# Fitting a nanobody to a helical face of a MazG domain protein

A surface built from helices poses an awkward chemical problem. Its oily side chains lie close to polar and charged ones, and a binder has to cover the first kind without stripping water from the second and leaving them unpaired. Here the surface belonged to the NTP pyrophosphohydrolase MazG putative catalytic core domain-containing protein of Clostridium butyricum.

Target sequence: MGFEFKKNDLEIKIAGNVFPIDYNEDFQNRCLEFSKKTMAMAEEIGNSSNDAEAVSKTCKYCKEATNTLLGDEKASEKIFANRQEKLTDCIDVISYIFEEVERYKNTEVNKIKNFAKKHTNSNNPQNRQQKRYGKKNR

Starting nanobody: QVQLQESGGGLVQAGGSLRLSCAASGSTSSIAQAGWYRQAPGKEREFVAAINLNNFEVYADSVKGRFTISRDNAKNTVYLQMNSLKPEDTAVYYCAVLRSFLSGRVYWGQGTQVTVSS

In silico complex, binder last:
């Protein structure tokens, strides 16, 4: 029943797979690599000789970016194991990763705010009265 | 189509500050990434900072702690606040925008000169 440290800061769940993420310097470096490569790869894609080549390059880049962000070189293979990936699906996976990271950050900020609020307001009789008053007015 | 208008460059003493702006015209609803790059004479263009559609910010090590990227979606504008400027920050600064991976198109601003004197 003692205190236990969390194994990871968050877990990102995609298509039945679980990817542990620690919000640390290594993750920040992976996001930096993603950002640097995004512009270079977009220019390469824009230089494609036809639409099929452009789609192929974009899908390849999105899979590589997914692996980089999740810190797992097999991540995109796991995510797309039983489906032909569509370009929009690959982009949605990347967006989802950043949404989950931002949700984690906001949750941690809210925990700090709620902890401070409980320790400043826990013995305030007005809070107990408002809680009961609000319940009766519903 | 996205058109970019950069402003805020100039001459500043070392230790000083500048704020660069990059105003985008056209739709911004699907900007996958916006960023700042810089190029000093005789050098390759290098990454400075980027912000994605989820407002996740990344910085090159050389500017971390001194520069802050931000955006104001209501104004369609991306900013680079540059503090504690050093002579090695002297370069032409370019704004770049990727609207969507589907388009595969990066839009670049014209560049704005930043000169930091010792």
């Amino acid at each position: 029943m003692g205190f236990e440290f969390k194994k990871n800061d968050l877990e990102i769940k995609i298509a039945g797979n679980v990817f542990p993420i620690d919000y640390n310097e290594d993750f920040q470096n992976r996001c930096l690599e993603f950002s640097k490569k995004t512009m270079a790869m977009a220019e390469e894609i824009g230089n494609s000789s036809n639409d099929a080549e452009a789609v192929s390059k974009t899908c390849k880049y999105c899979k590589e970016a997914t692996n980089t962000l999740l810190g797992d070189e097999k991540a995109s293979e796991k995510i797309f194991a039983n489906r032909q990936e569509k370009l929009t699906d690959c982009i949605d996976v990347i967006s989802y990763i950043f949404e989950e990271v931002e949700r984690y950050k906001n949750t941690e900020v809210n925990k700090i705010k709620n902890f401070a609020k409980k320790h400043t307001n826990s013995n305030n009789p007005q809070n107990r009265q408002q809680k009961r008053y609000g319940k009766k007015n519903r | 189509q996205v058109q970019l208008q950069e402003s805020g460059g100039g001459l500043v003493q070392a230790g000083g500050s500048l704020r660069l702006s990059c105003a985008a015209s056209g739709s911004t609803s699907s900007i996958a990434q916006a960023g700042w790059y810089r190029q000093a004479p005789g050098k390759e263009r290098e990454f400075v900072a980027a912000i994605n559609l989820n407002n996740f910010e990344v910085y090159a090590d050389s500017v971390k702690g001194r520069f802050t990227i931000s955006r104001d979606n209501a104004k369609n504008t991306v900013y680079l606040q540059m503090n504690s400027l050093k002579p090695e920050d002297t370069a032409v600064y370019y704004c770049a925008v990727l609207r969507s991976f589907l388009s595969g198109r990066v839009y670049w601003g014209q560049g704005t000169q930043v000169t930091v004197s010792s």

Numbering runs sequentially along each chain and follows no antibody scheme. All the structures and binding effects described here were predicted by computer, and none was measured at the bench. In each round, a script applied one or more mutations to the running best.

## Round 1: Position 33

The first mutation changed glutamine 33 to leucine in CDR1. The glutamine hydrogen-bonded to the backbone of target Ser35 and lay against that residue, Thr38 and Met39. Predicted binding became far weaker, and the starting design stayed. The variant could not be placed reliably on the target, perhaps because leucine, though similar in size, has no side-chain group that can hydrogen-bond.

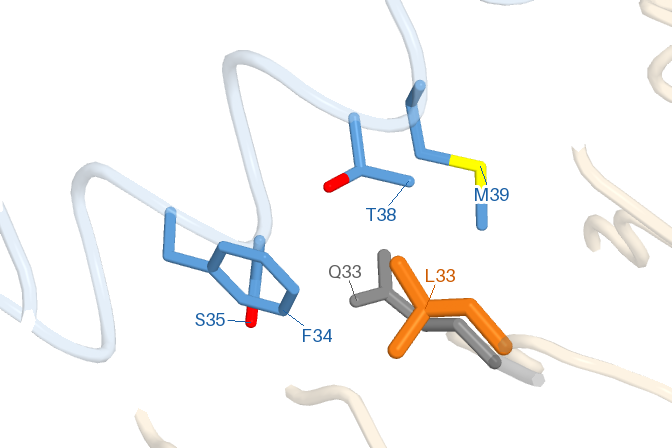
Glutamine 33 (gray, old) to leucine (orange, new), with target Phe34, Ser35, Thr38 and Met39 in blue. Each close-up shows one of several predicted models, with close polar atoms joined by dashes; the text follows the consensus of the predictions, so the two can differ.

## Round 2: Position 59

Next came tyrosine 59 to asparagine, at a CDR2 position that only grazed target Leu32. Predicted affinity was essentially unchanged, and tyrosine was retained. Asparagine grazed the same leucine, while binder Phe56 traded target Phe27 for Lys105. The tyrosine ring apparently contributed little.

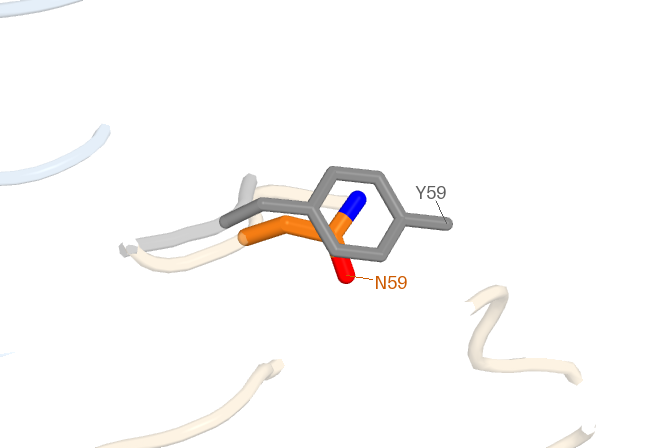
Tyrosine 59 to asparagine, with no target residue near enough to draw.

## Round 3: Positions 56, 96 and 101

This round combined phenylalanine 56 to methionine, alanine 96 to leucine and phenylalanine 101 to tyrosine. In CDR2, Phe56 nestled among target Tyr23, Phe27, Cys31, Phe98 and Val101. In CDR3, Ala96 brushed target Met39, and Phe101 met target Thr38, Tyr61 and Ile91.

The combination was predicted to destabilize the complex severely and was discarded. No dependable arrangement emerged, and this round alone could not assign the blame.

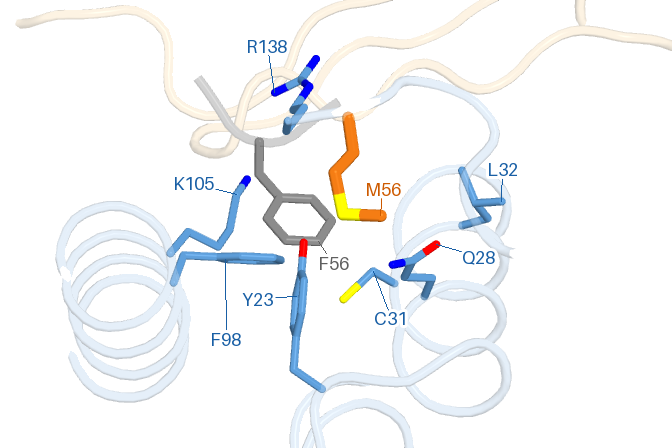
Phenylalanine 56 to methionine, with target residues including Tyr23, Cys31 and Phe98.

## Round 4: Position 101

The mutation of phenylalanine 101 to leucine removed the ring that rested on target Thr38, Tyr61 and Ile91. Predicted affinity was higher, making this the running best. Leucine kept target Tyr61 and exchanged the other partners for Ala42, Ile45 and Thr58. A smaller, branched hydrocarbon may have fitted this largely nonpolar patch more comfortably than a flat ring.

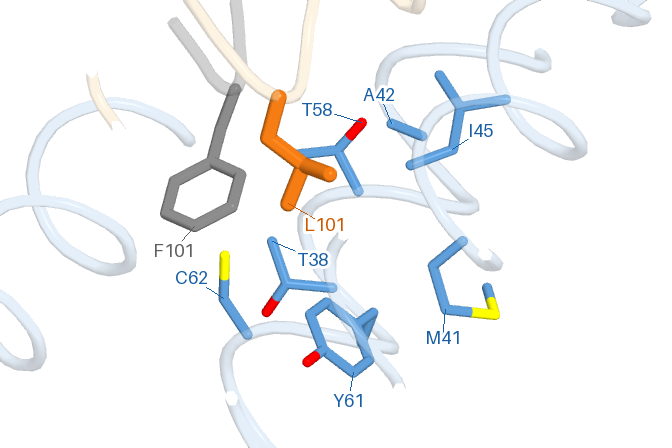
Phenylalanine 101 to leucine, near target Thr38, Ala42, Ile45, Thr58 and Tyr61.

## Round 5: Positions 54, 57 and 96

Asparagine 54 to glycine came with glutamate 57 to threonine and alanine 96 to tryptophan. Asn54 leaned on target Phe98, Glu57 had no lasting partner, and Ala96 skimmed target Met39. The variant was far inferior by the score and was dropped. Its placement was uncertain, leaving both a lost contact at 54 and excess bulk at 96 as possible causes.

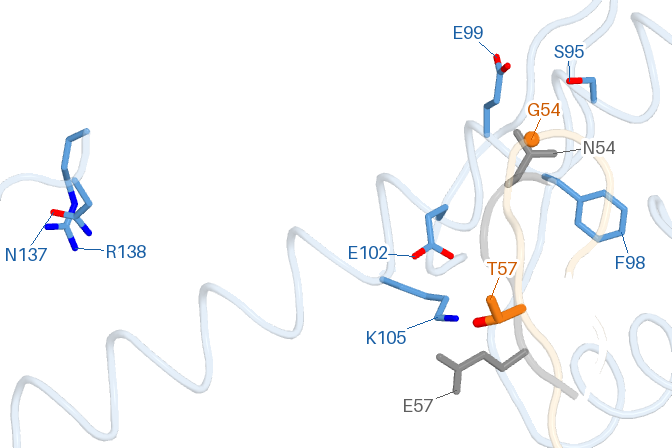
Asparagine 54 to glycine and glutamate 57 to threonine, with target residues including Phe98, Glu102 and Lys105.

## Round 6: Position 102

Changing leucine 102 to glutamate altered a CDR3 residue that touched target Ala54, Val55 and Leu87. Predicted binding was weaker, so leucine stayed. Glutamate lay against target Leu87 and Ile91, while binder Leu101 lost target Ala42 and Ile45, and binder Gln33 lost target Met39. Placing a carboxylate among hydrocarbons probably cost it water without supplying a partner for its charge.

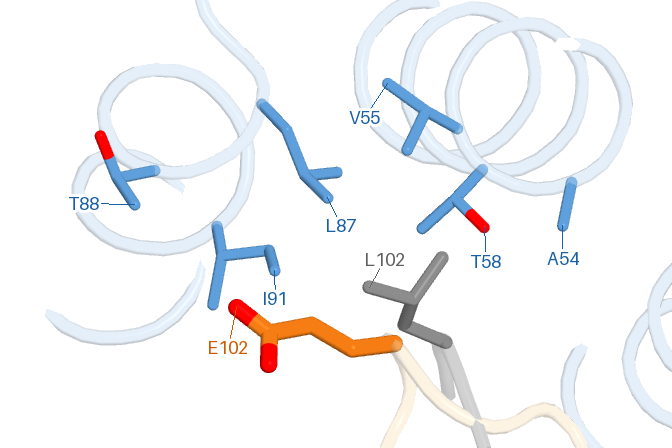
Leucine 102 to glutamate, beside target Ala54, Val55, Leu87 and Ile91.

## Round 7: Position 56

Here the mutation was phenylalanine 56 to threonine. In the running best, the ring contacted target Tyr23, Cys31, Phe98 and Val101. Predicted affinity was much lower, and the mutation was rejected. No trustworthy complex was obtained, suggesting that this version of the nanobody relied on a large hydrophobic side chain there.

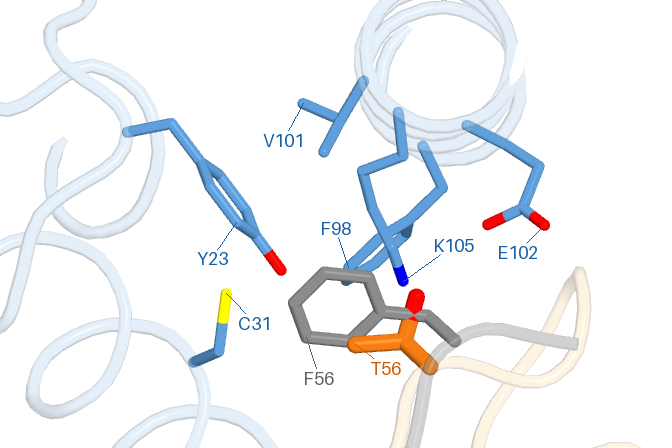
Phenylalanine 56 to threonine, with target Tyr23, Cys31, Phe98 and Val101.

## Round 8: Position 96

Alanine 96 to leucine was now tested alone, replacing a methyl group that just reached target Met39. It was predicted to destabilize the complex greatly, and alanine remained. The nanobody had no well-defined position on the target, possibly because the base of CDR3 lacked room for a larger residue. This mutation could have been enough to account for round 3.

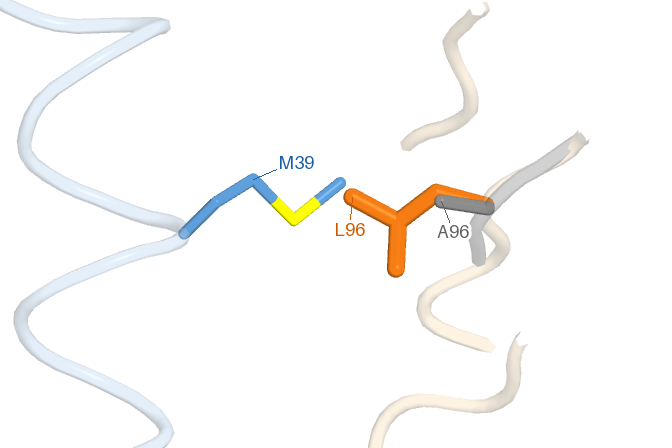
Alanine 96 to leucine, laid onto the earlier design's pose beside target Met39.

## Round 9: Position 56

Phenylalanine 56 to methionine was also tried alone, again removing the ring from target Tyr23, Cys31, Phe98 and Val101. The result was inferior by the score and was not kept. Methionine held all those partners except Tyr23. Its long nonpolar chain seemed a partial substitute for the ring, which would explain a smaller penalty than threonine had incurred.

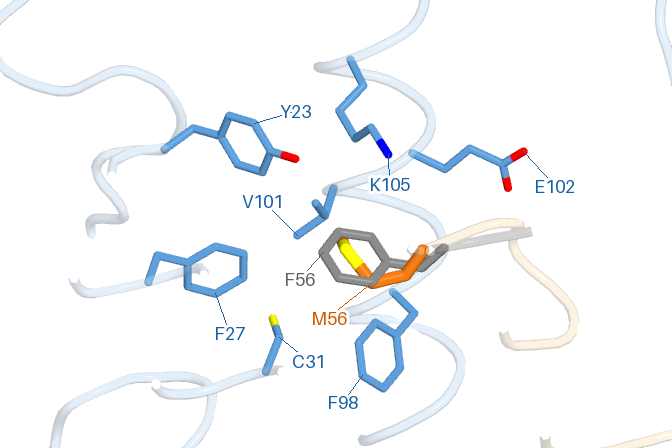
Phenylalanine 56 to methionine, among target Tyr23, Phe27, Cys31, Phe98 and Val101.

## Round 10: Positions 54, 99 and 104

This round joined asparagine 54 to tyrosine, arginine 99 to alanine and glycine 104 to proline. Asn54 touched target Phe98, Arg99 made no persistent contact, and Gly104 lightly brushed target Ala42, Glu43 and Gly46. Together the mutations were predicted to stabilize the complex, and all were carried forward.

Tyr54 spread across target Ser95, Phe98 and Glu99, Pro104 settled on target Ala42 and Ile45, and Ala99 remained unengaged. Binder Leu101 left target Ala42, Ile45 and Thr58, and both it and Leu102 picked up target Ile91. Binder Val106 gained target Ala42. Broader coverage by tyrosine and stiffening of CDR3 by proline were plausible contributors, though neither was isolated.

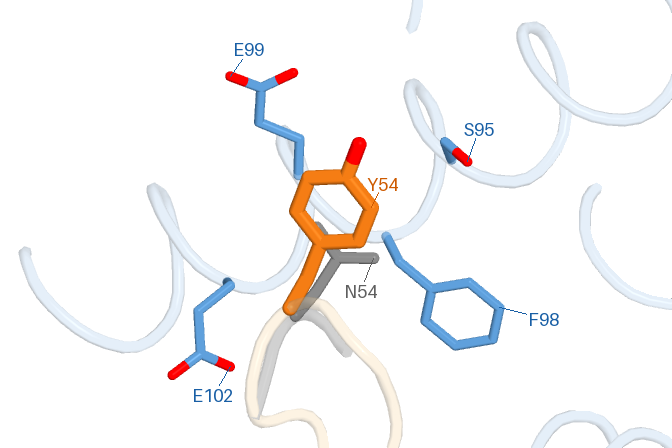
Asparagine 54 to tyrosine, with target Ser95, Phe98, Glu99 and Glu102.

## Round 11: Positions 52, 104 and 105

Asparagine 52 to phenylalanine accompanied proline 104 to glycine and arginine 105 to aspartate. Pro104 sat on target Ala42 and Ile45, while Asn52 and Arg105 made glancing contact with target Phe98 and Ala42, respectively. Much weaker predicted binding ruled the set out.

Phe52 reached target Phe34, Ser35 and Phe98, and nearby CDR2 contacts shifted. Gly104 scarcely met target Ala42, Asp105 had no steady partner, and binder Val106 and Trp108 lost their packing against target Glu43. A looser CDR3, perhaps with aspartate repelling that glutamate, may have outweighed the new aromatic contacts.

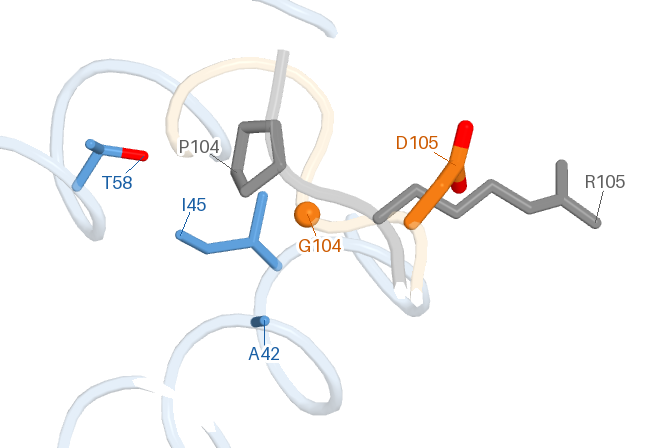
Proline 104 to glycine and arginine 105 to aspartate, with target Ala42, Ile45 and Thr58.

## Round 12: Position 56

The script returned to phenylalanine 56 to threonine, with the ring now touching target Cys31, Phe98 and Val101. Predicted binding was stronger, and the variant became the running best.

Threonine retained target Cys31 and Phe98. Binder Tyr54 extended to target Glu102, while binder Asn55 hydrogen-bonded to that glutamate and formed a backbone hydrogen bond with target Lys105. The mutation that had been so costly in round 7 thus had the opposite effect once the round 10 changes were present. Possibly Tyr54 now anchored the loop, and a smaller residue at 56 let it approach these polar partners.

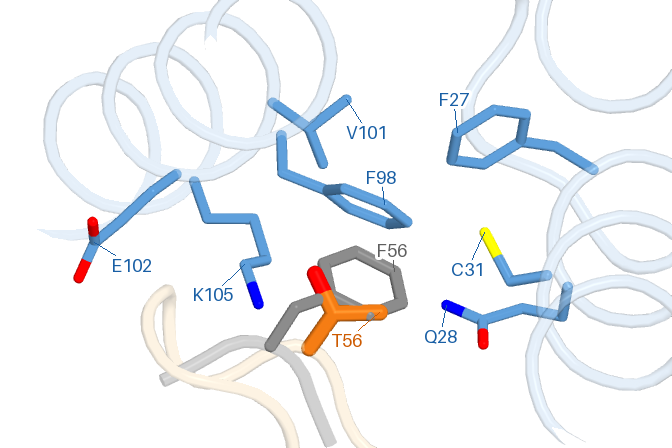
Phenylalanine 56 to threonine, near target Cys31, Phe98, Glu102 and Lys105.

## Round 13: Position 30

Serine 30 to asparagine changed a CDR1 residue with no regular target contact. The two designs were about level by the score, so serine stayed. Asparagine found no partner either, as might be expected of a polar side chain facing water.

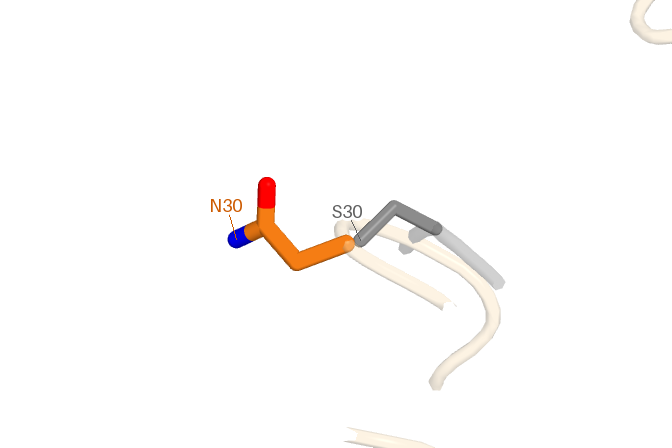
Serine 30 to asparagine, with no target residue within drawing range.

## Round 14: Position 59

Tyrosine 59 to alanine took away the ring that skirted target Leu32. Predicted affinity hardly moved, and the running best was unchanged. Alanine made the same marginal contact, reinforcing the impression from round 2 that this position was peripheral.

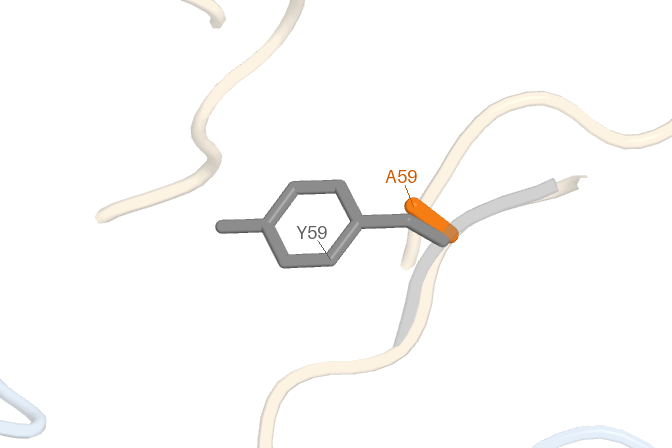
Tyrosine 59 to alanine, with no target residue close enough to show.

## Round 15: Positions 50, 96 and 97

Alanine 50 to isoleucine, alanine 96 to leucine and valine 97 to methionine came together. Ala50 only just touched target Ser35, as the other two did target Met39. Predicted affinity was far lower, and none was kept. There was no reliable complex to inspect. Leu96 had been damaging alone in an earlier design and was a likely culprit, but the others could not be cleared.

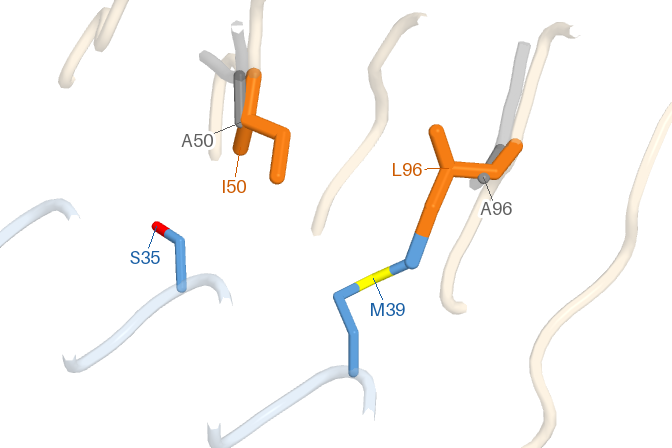
Alanine 50 to isoleucine and alanine 96 to leucine, with target Ser35 and Met39.

## Round 16: Positions 33, 54 and 56

The mutations were glutamine 33 to leucine, tyrosine 54 to arginine and threonine 56 to phenylalanine. Gln33 hydrogen-bonded to target Ser35 and touched Met39, Tyr54 covered target Ser95, Phe98, Glu99 and Glu102, and Thr56 met target Cys31 and Phe98. By the score this design was greatly inferior, and it was set aside.

Arg54 formed salt bridges with target Glu99 and Glu102, Phe56 regained its broad hydrophobic patch, and Leu33 rested on target Ser35, Thr38 and Met39. However, the hydrogen bonds from binder positions 33 and 55 were gone. Their loss may have outweighed the salt bridges, which often yield little when exposed to water.

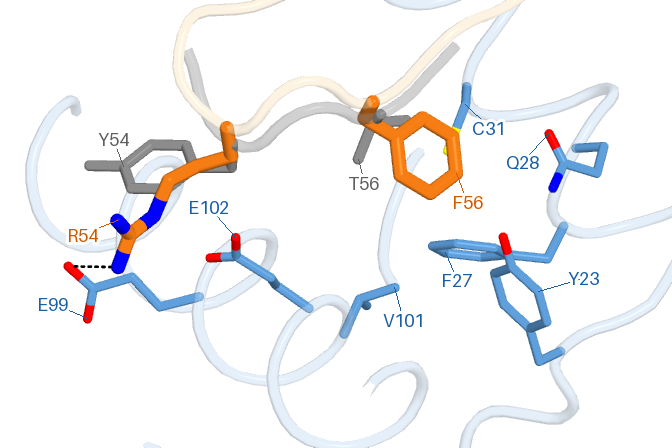
Threonine 56 to phenylalanine and tyrosine 54 to arginine, with target residues including Tyr23, Phe27, Glu99 and Glu102.

## What this target wants from a binder

The overall best came from round 12 and was far superior to the start by the score. It carried asparagine 54 to tyrosine, phenylalanine 56 to threonine, arginine 99 to alanine, phenylalanine 101 to leucine and glycine 104 to proline.

Final nanobody: QVQLQESGGGLVQAGGSLRLSCAASGSTSSIAQAGWYRQAPGKEREFVAAINLYNTEVYADSVKGRFTISRDNAKNTVYLQMNSLKPEDTAVYYCAVLASLLSPRVYWGQGTQVTVSS

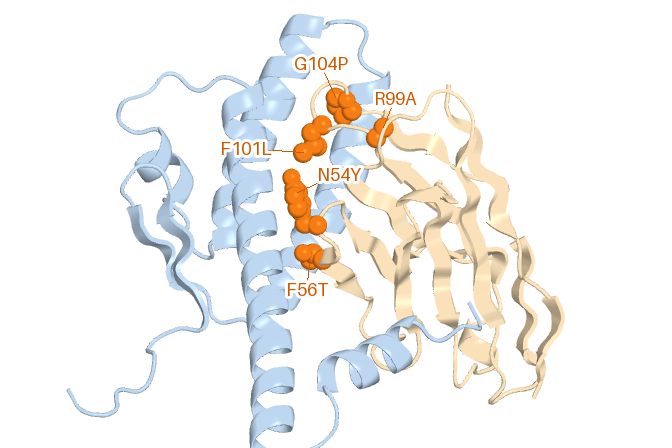
The final complex, with the target pale blue, the binder pale orange and the side chains that differ from the start as orange spheres.

The predictions favored a compact, nonpolar CDR3 surface, with Leu101 and Leu102 on target Ile91, Pro104 on target Ile45, and Leu98 and Val106 on target Ala42. They also favored hydrogen-bonding side chains at 33 and 55, facing target Ser35 and Glu102, and an aromatic Tyr54 over target Phe98. Position 56 depended on context: phenylalanine was preferred at first, and threonine only alongside Tyr54, Ala99 and Pro104.

The framework contacts were never tested by mutation. In the model, Tyr37 lay on target Met39, Phe47 lay on target Leu32 and Lys36, and Arg45 and Trp108 gave target Glu43 a salt bridge and a hydrogen bond.

The predictions argued against bulk at binder position 96, negative charge at 102 and leucine in place of Gln33, while they were indifferent to the changes tried at 30 and 59.